# Nanobody substitutions against a bacterial cupin domain

An arginine, followed closely in sequence by two aspartates, stood out in the largely acidic site on this target, a bacterial cupin domain-containing protein. Most of the site lay on strands, with loops supplying the rest.

Target sequence: MTAGTSSSVFLDVASEVEIPEEGTLTRVLYRDDQIRVVVFAFDEGQELTDHTAAVPAIVQVISGRIRLDLDGDPVELEPGSWVRMEANLTHAVLALEPSVMLLTLLRSA

Starting nanobody sequence: EVQLLESGGGEVQPGGSLRLSCAASGFTLGDYSMSWYRQAPGKQREWVSHINRDGDAAYAESVKGRFTISRDNAKNTLYLQMSSLRAEDTAVYYCARAIFDDDEVTKVWGQGTLVTVKP

Predicted complex (target, then binder):
């Protein structure tokens, strides 16, 4: 994290990653004491099987279409969607087409 | 540790059926979402089907209505029931679980099982 008071601006989040063939790419886009922002690029059918995060998180779809399983209950997300997950909620991700997803982890108590 | 072993492939006539199995060890399969993929000769590996913890399935458009994913938690085994098979279904079939750790995605694959649909 840079010291002092500054802004971080990403005018086109999707441009920070390229969707790999048959793969998933992750990139930490921004990190400070309060948040960590990770961009995921998935090819069709790529998944993150069930897992948890120790902090609350926000999921947004930048492009494509993603199924987010929230403790086994699926929700299909498109660009413009916004999901807040509580800490320790079991979730899984499936890309239904080539997709870019933004994950913001809320690190402060 | 996580291991996956596919079986049940073979040769079949067009319109025929096969059931593939994926035996999992090192984790409880029913606690996770799981997928099937396939790779035809000279082609990229492509997603086929997915099942979540509650048994909700998703399918690639090319197999929808012909393939059924399921699992047997007592046997820790994932299945793919394939019917109305076509020549374009010829491929090596893999089951997979993606592991997300330390901001990296790692996928665990088995060795695959070959399905050949005769022309």

All structures and binding outcomes here were computational estimates, and none was measured. Numbering ran sequentially along each chain, without an antibody scheme. Each step changed the working design, meaning the best binder up to that point. At first this was the starting nanobody, which could not be placed reliably on the target.

Step 1. E104I replaced a CDR3 glutamate, whose contacts were unknown, with a branched hydrophobic residue. This binder was predicted to bind more weakly than the working design. Its placement was also uncertain, leaving no contacts to explain the loss.

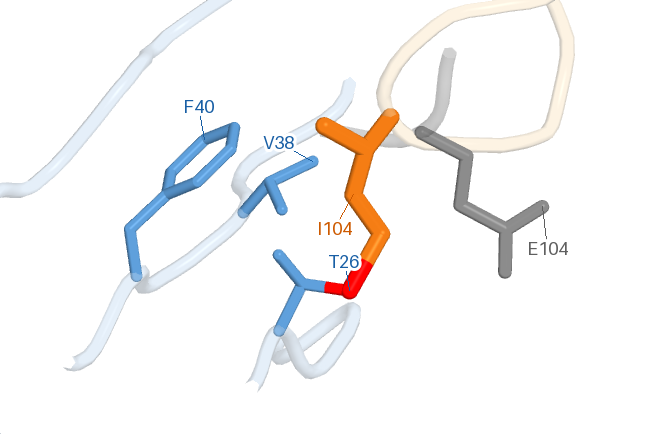
E104I near target Thr26, Val38 and Phe40, with the old binder laid onto the new pose, the old side chain gray, the new one orange and target residues blue. In every panel, a dashed line is a polar contact in that particular model; a bond that most other predictions lack is treated as absent in the text.

Step 2. R53S exchanged a long, positive CDR2 side chain for a small polar one. The computed outcome was negative for binding. Neither model was reliable enough to show why, and binder Arg53 stayed.

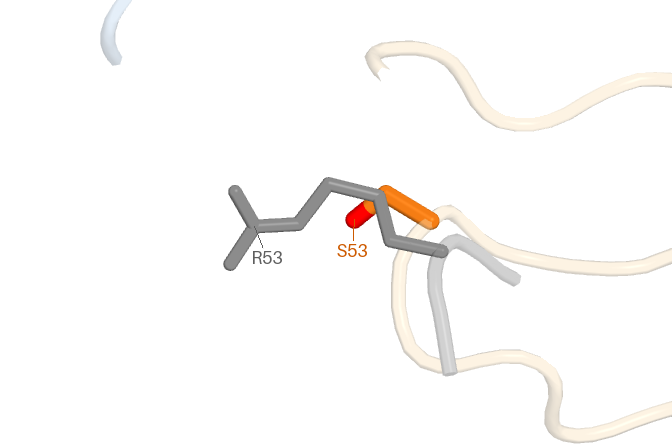
R53S, with the old binder laid onto the new pose and no target residue close enough to draw.

Step 3. S35A removed a hydroxyl at the end of CDR1. Against the working design, predicted binding was weaker. No dependable interface emerged, and the serine was kept.

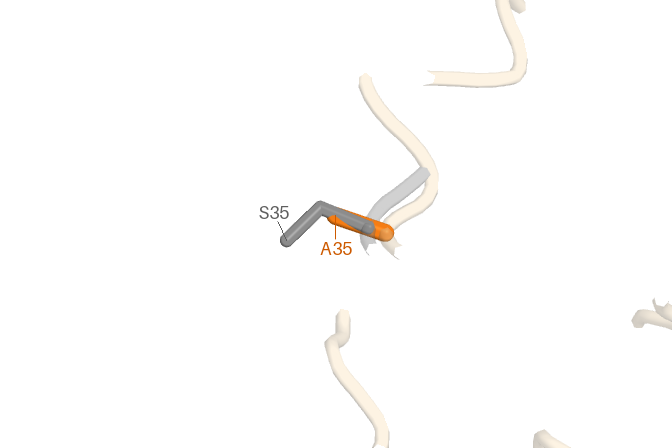
S35A, with the old binder overlaid on the new pose and no target residue within drawing range.

Step 4. V105M put a longer, more flexible hydrophobic residue in CDR3. With it applied, binding was expected to be reduced. The binder's position remained unresolved, as did the cause.

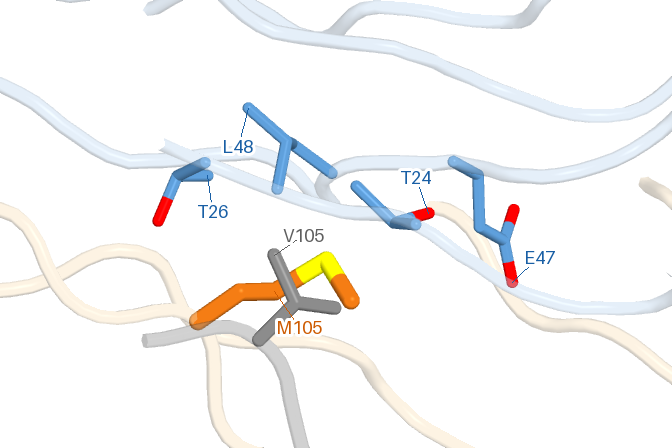
V105M beside target Thr24, Thr26, Glu47 and Leu48.

Step 5. R97G/K107Y removed two positive charges from CDR3. In this variant, modelled recognition of the target was poorer than in the working design. There was no trustworthy complex, and the two effects could not be separated.

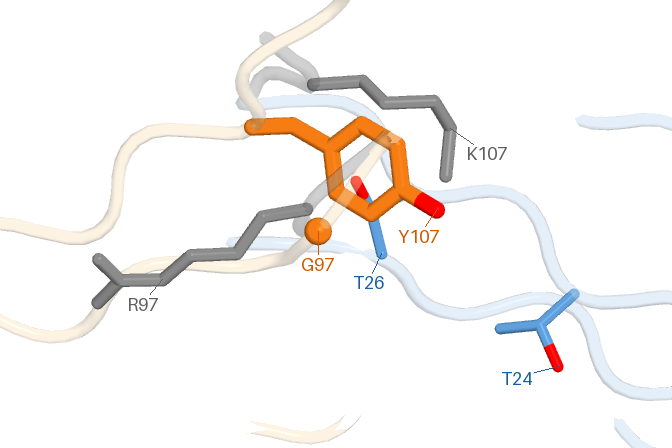
R97G/K107Y near target Thr24 and Thr26, with the old binder laid onto the new pose.

Step 6. D56S replaced a CDR2 carboxylate with a neutral hydroxyl. This binder was predicted to bind more weakly, with no reliable contacts to interpret. The starting sequence remained the working design.

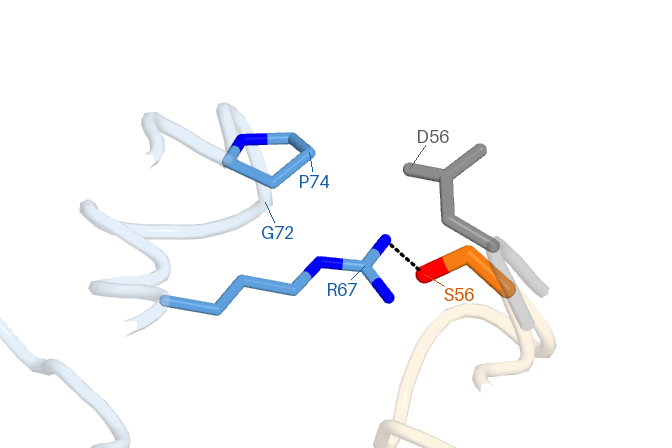
D56S beside target Arg67, Gly72 and Pro74.

Step 7. N52F exchanged a CDR2 asparagine with no established partners for an aromatic ring. The computed outcome was strongly positive for binding. The binder now took a well-defined position, with its Phe52 against target Arg67 and Leu94. A leucine and the long stem of an arginine offer nonpolar surface, which probably suited the ring better than a small polar amide. N52F was carried forward.

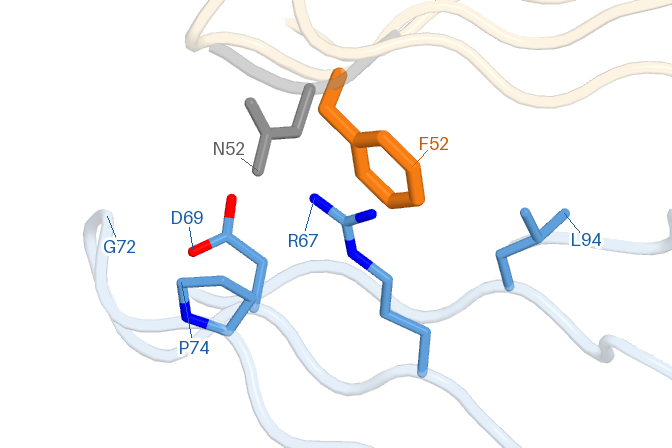
N52F among target Arg67, Asp69, Gly72, Pro74 and Leu94.

Step 8. A98G removed the methyl from a CDR3 alanine that rested against target Glu47 and made backbone hydrogen bonds with target Glu47 and Thr49. Against the working design, predicted binding was far weaker. Binder Gly98 kept the hydrogen bonds but lost the packing. That loss, perhaps with the added flexibility of glycine, was the likely cost, and the alanine stayed.

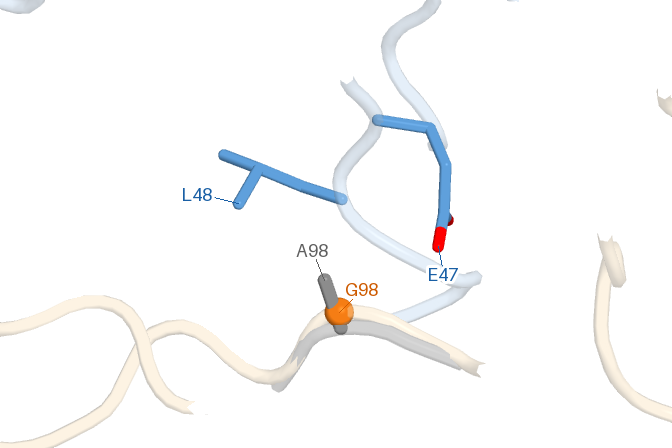
A98G beside target Glu47 and Leu48.

Step 9. S33N/F52W enlarged two binder residues: Ser33 in CDR1, which hydrogen-bonded to target Thr49 and Asp50 through backbone and side chain, and Phe52, which lay against target Arg67 and Leu94. With both applied, binding was expected to be greatly reduced. The binder could no longer be placed reliably. Either larger residue might have crowded its site, and neither was kept.

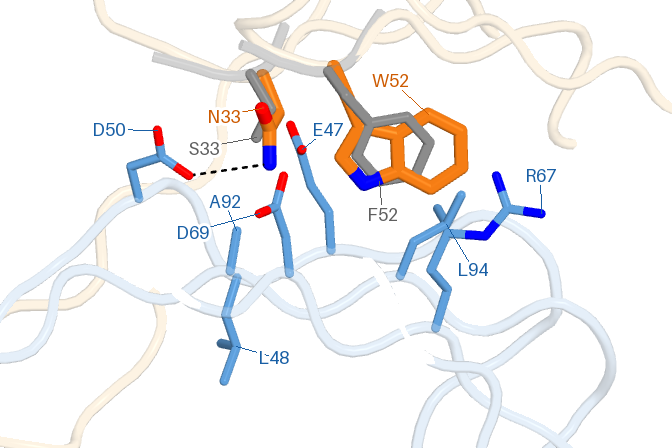
S33N/F52W with target Glu47, Asp50, Arg67 and Leu94 among the surrounding residues.

Step 10. S33G alone removed the serine side chain that bonded to target Thr49 and Asp50. In this variant, modelled recognition was far poorer than in the working design. No dependable complex remained, suggesting that the hydroxyl, the firmer backbone of serine, or both had helped seat CDR1.

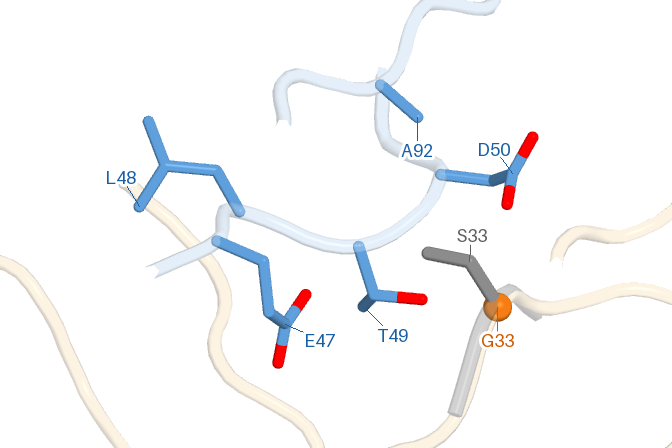
S33G beside target Glu47, Leu48, Thr49, Asp50 and Ala92.

Step 11. R53K/R97L replaced two binder arginines. Arg53 in CDR2 had formed salt bridges with target Asp50 and Asp71, while Arg97 in CDR3 had leaned on target Thr49. This binder was predicted to bind more strongly than the working design. Its Lys53 still touched target Asp50 but bridged only to Asp71 in this model. Binder Leu97 kept the contact with target Thr49, although binder Ser33 lost its side-chain hydrogen bond to that threonine. Leucine may have covered the threonine without burying a charge, but this step could not assign the credit. Both substitutions were carried forward.

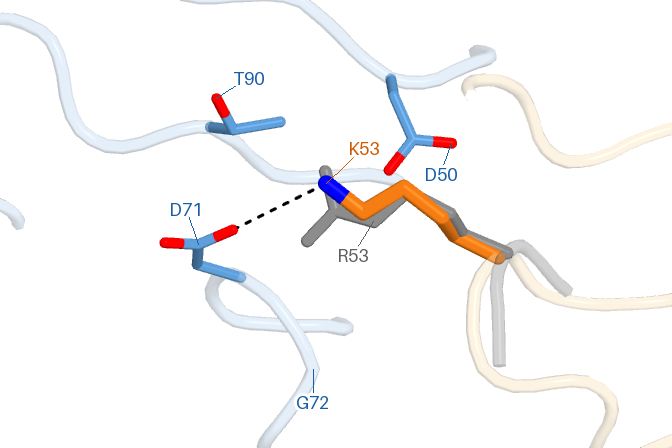
R53K beside target Asp50, Asp71, Gly72 and Thr90.

Step 12. S33Y/V105P changed the CDR1 serine bonded to target Thr49 and Asp50, along with a CDR3 valine lying against target Thr24 and Leu48. The computed outcome was strongly negative for binding, and the placement became uncertain. Tyrosine may have been too bulky, or proline may have distorted the CDR3 backbone. The pair was dropped.

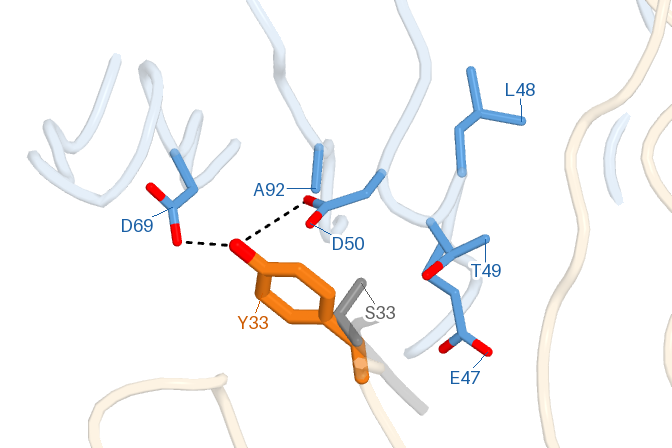
S33Y among target Glu47, Leu48, Thr49, Asp50, Asp69 and Ala92.

Step 13. Y32F/S35K altered CDR1, where binder Tyr32 rested on target Thr49 and Asp50 and binder Ser35 only grazed target Gly45 and Glu47. Against the working design, predicted binding was far weaker. No reliable interface was left to inspect. The lysine may have lacked room despite the nearby glutamate, though loss of the tyrosine hydroxyl could also have mattered.

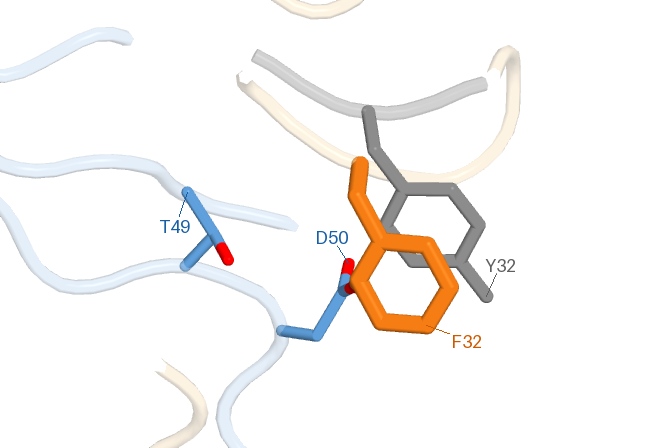
Y32F beside target Thr49 and Asp50.

Step 14. L97R/A98G restored arginine in place of the leucine on target Thr49 and removed the alanine methyl that met target Glu47. With both applied, binding was expected to fall sharply, and the model no longer settled on a position. Glycine had already been costly alone in step 8, so the arginine's share was unclear. Neither was retained.

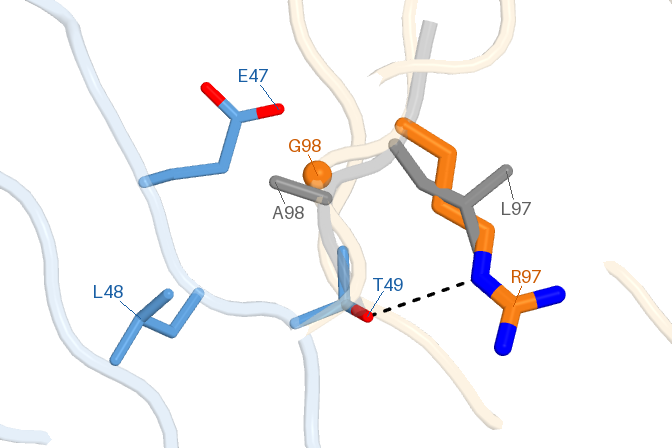
L97R/A98G beside target Glu47, Leu48 and Thr49.

Step 15. A58Y put a large aromatic residue in CDR2, where alanine had scarcely reached target Leu94. In this variant, modelled recognition was greatly improved over the working design. Binder Tyr58 lay against target Arg67, Leu94 and Leu96 and hydrogen-bonded to the arginine, probably extending the patch covered by binder Phe52, which now also reached target Ala92. The framework contacts shifted too. Binder Trp47 left target Leu94 and gained a backbone hydrogen bond to target Glu22, binder Glu46 came near that same like-charged residue, and binder Tyr37 lost its bond to the backbone of target Gly45. A58Y was carried forward.

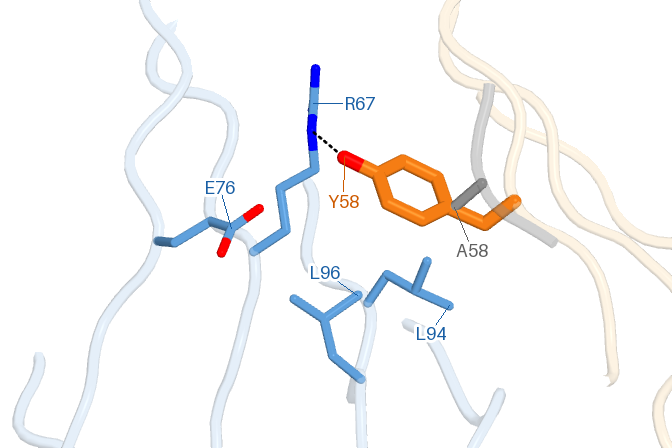
A58Y among target Arg67, Glu76, Leu94 and Leu96.

Step 16. L97D replaced the CDR3 leucine on target Thr49 with a short acidic residue. This binder was predicted to bind far more weakly than the working design and could not be positioned with confidence. A carboxylate would plausibly have been costly to bury there, especially near target Glu47 and Asp50. The leucine stayed.

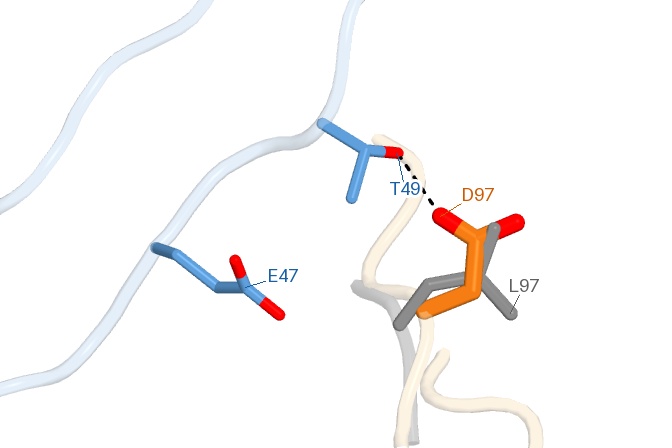
L97D beside target Glu47 and Thr49.

Step 17. A96Y enlarged an alanine at the base of CDR3 that only brushed target Glu47. The computed outcome was strongly negative for binding. Binder Tyr96 did press against that glutamate, but binder Val105 lost contact with target Thr24, and binder Lys107 lost its hydrogen bond to target Gln46. The ring probably displaced CDR3, a cost not offset by binder Glu46 moving away from target Glu22. The alanine was kept.

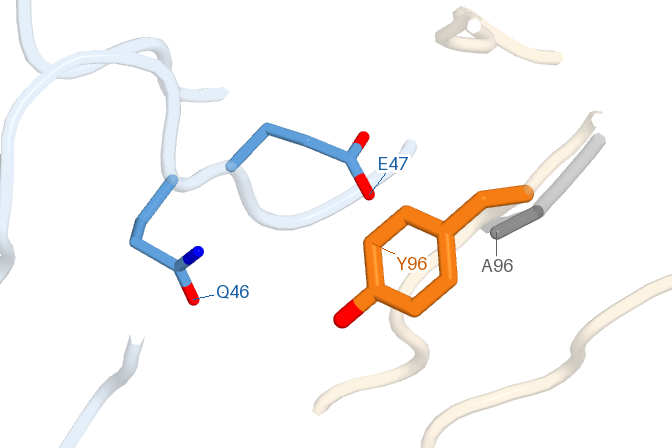
A96Y beside target Gln46 and Glu47.

Step 18. K53R returned arginine to CDR2, where the lysine by now formed salt bridges with both target Asp50 and Asp71. Against the working design, predicted binding was about equivalent. Arginine made the same contacts, so either positive residue appeared to serve. This pointed indirectly to R97L as the source of the gain in step 11. The lysine stayed.

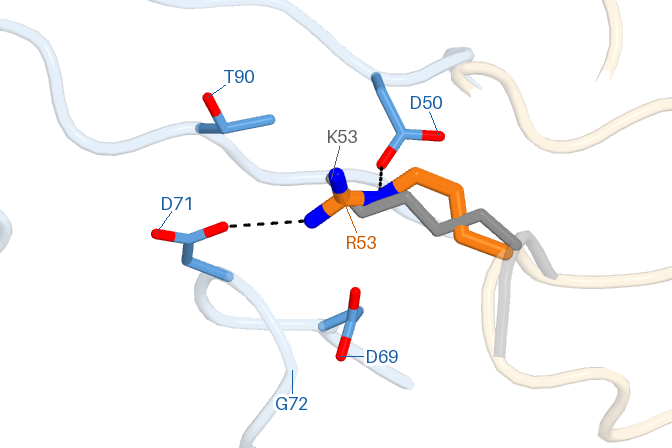
K53R among target Asp50, Asp69, Asp71, Gly72 and Thr90.

Step 19. D31G removed a CDR1 aspartate that made only glancing contact with target Asp50. With it applied, binding was expected to be roughly maintained. Glycine was just as peripheral, suggesting that this side chain contributed little, and the working design was left unchanged.

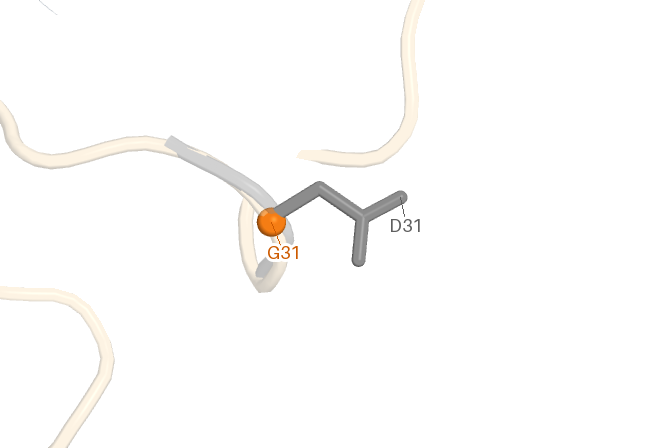
D31G, with no target residue near enough to be drawn.

The best design overall came from step 15. It carried N52F/R53K/A58Y/R97L, had a confidently modelled interface, and was predicted to bind far better than the start.

Final nanobody sequence: EVQLLESGGGEVQPGGSLRLSCAASGFTLGDYSMSWYRQAPGKQREWVSHIFKDGDAYYAESVKGRFTISRDNAKNTLYLQMSSLRAEDTAVYYCALAIFDDDEVTKVWGQGTLVTVKP

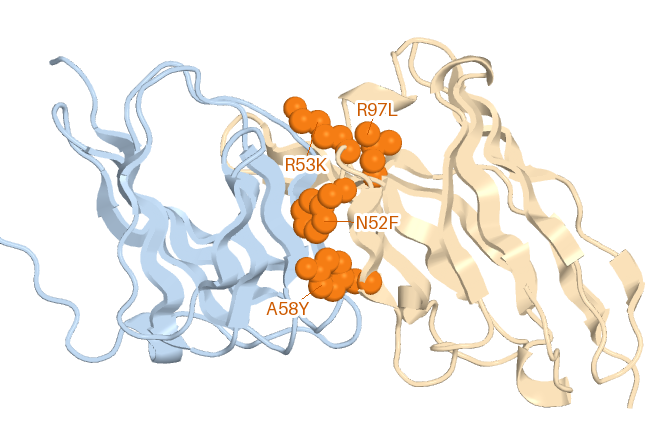
The whole final complex, with the target pale blue, the binder pale orange and the side chains that differ from the start shown as orange spheres.

The predictions favored aromatic cover for target Arg67 and Leu94, supplied by binder Phe52 and Tyr58, with binder Asp54 and Asp56 forming salt bridges to the arginine. Beside them, either lysine or arginine at binder position 53 suited target Asp50 and Asp71.

Along target Glu47 to Asp50, the models favored a close fit from the binder: serine at 33 for hydrogen bonding, leucine at 97 for nonpolar contact, and alanine at 98 for packing alongside its backbone bonds. Further along CDR3, binder Phe100 and Val105 covered target Phe40 and Leu48, binder Asp103 paired with target Arg36, and binder Lys107 bonded to target Gln46, although positions 100 and 103 were never varied.

The predictions argued against glycine at binder positions 33 and 98, aspartate at 97 and tyrosine at 96. Larger residues at 33, lysine at 35 and proline at 105 were also suspect, but appeared only in paired substitutions. Added bulk was favored where CDR2 faced the target's arginine and leucines, while small side chains were preferred at binder positions 33 and 96.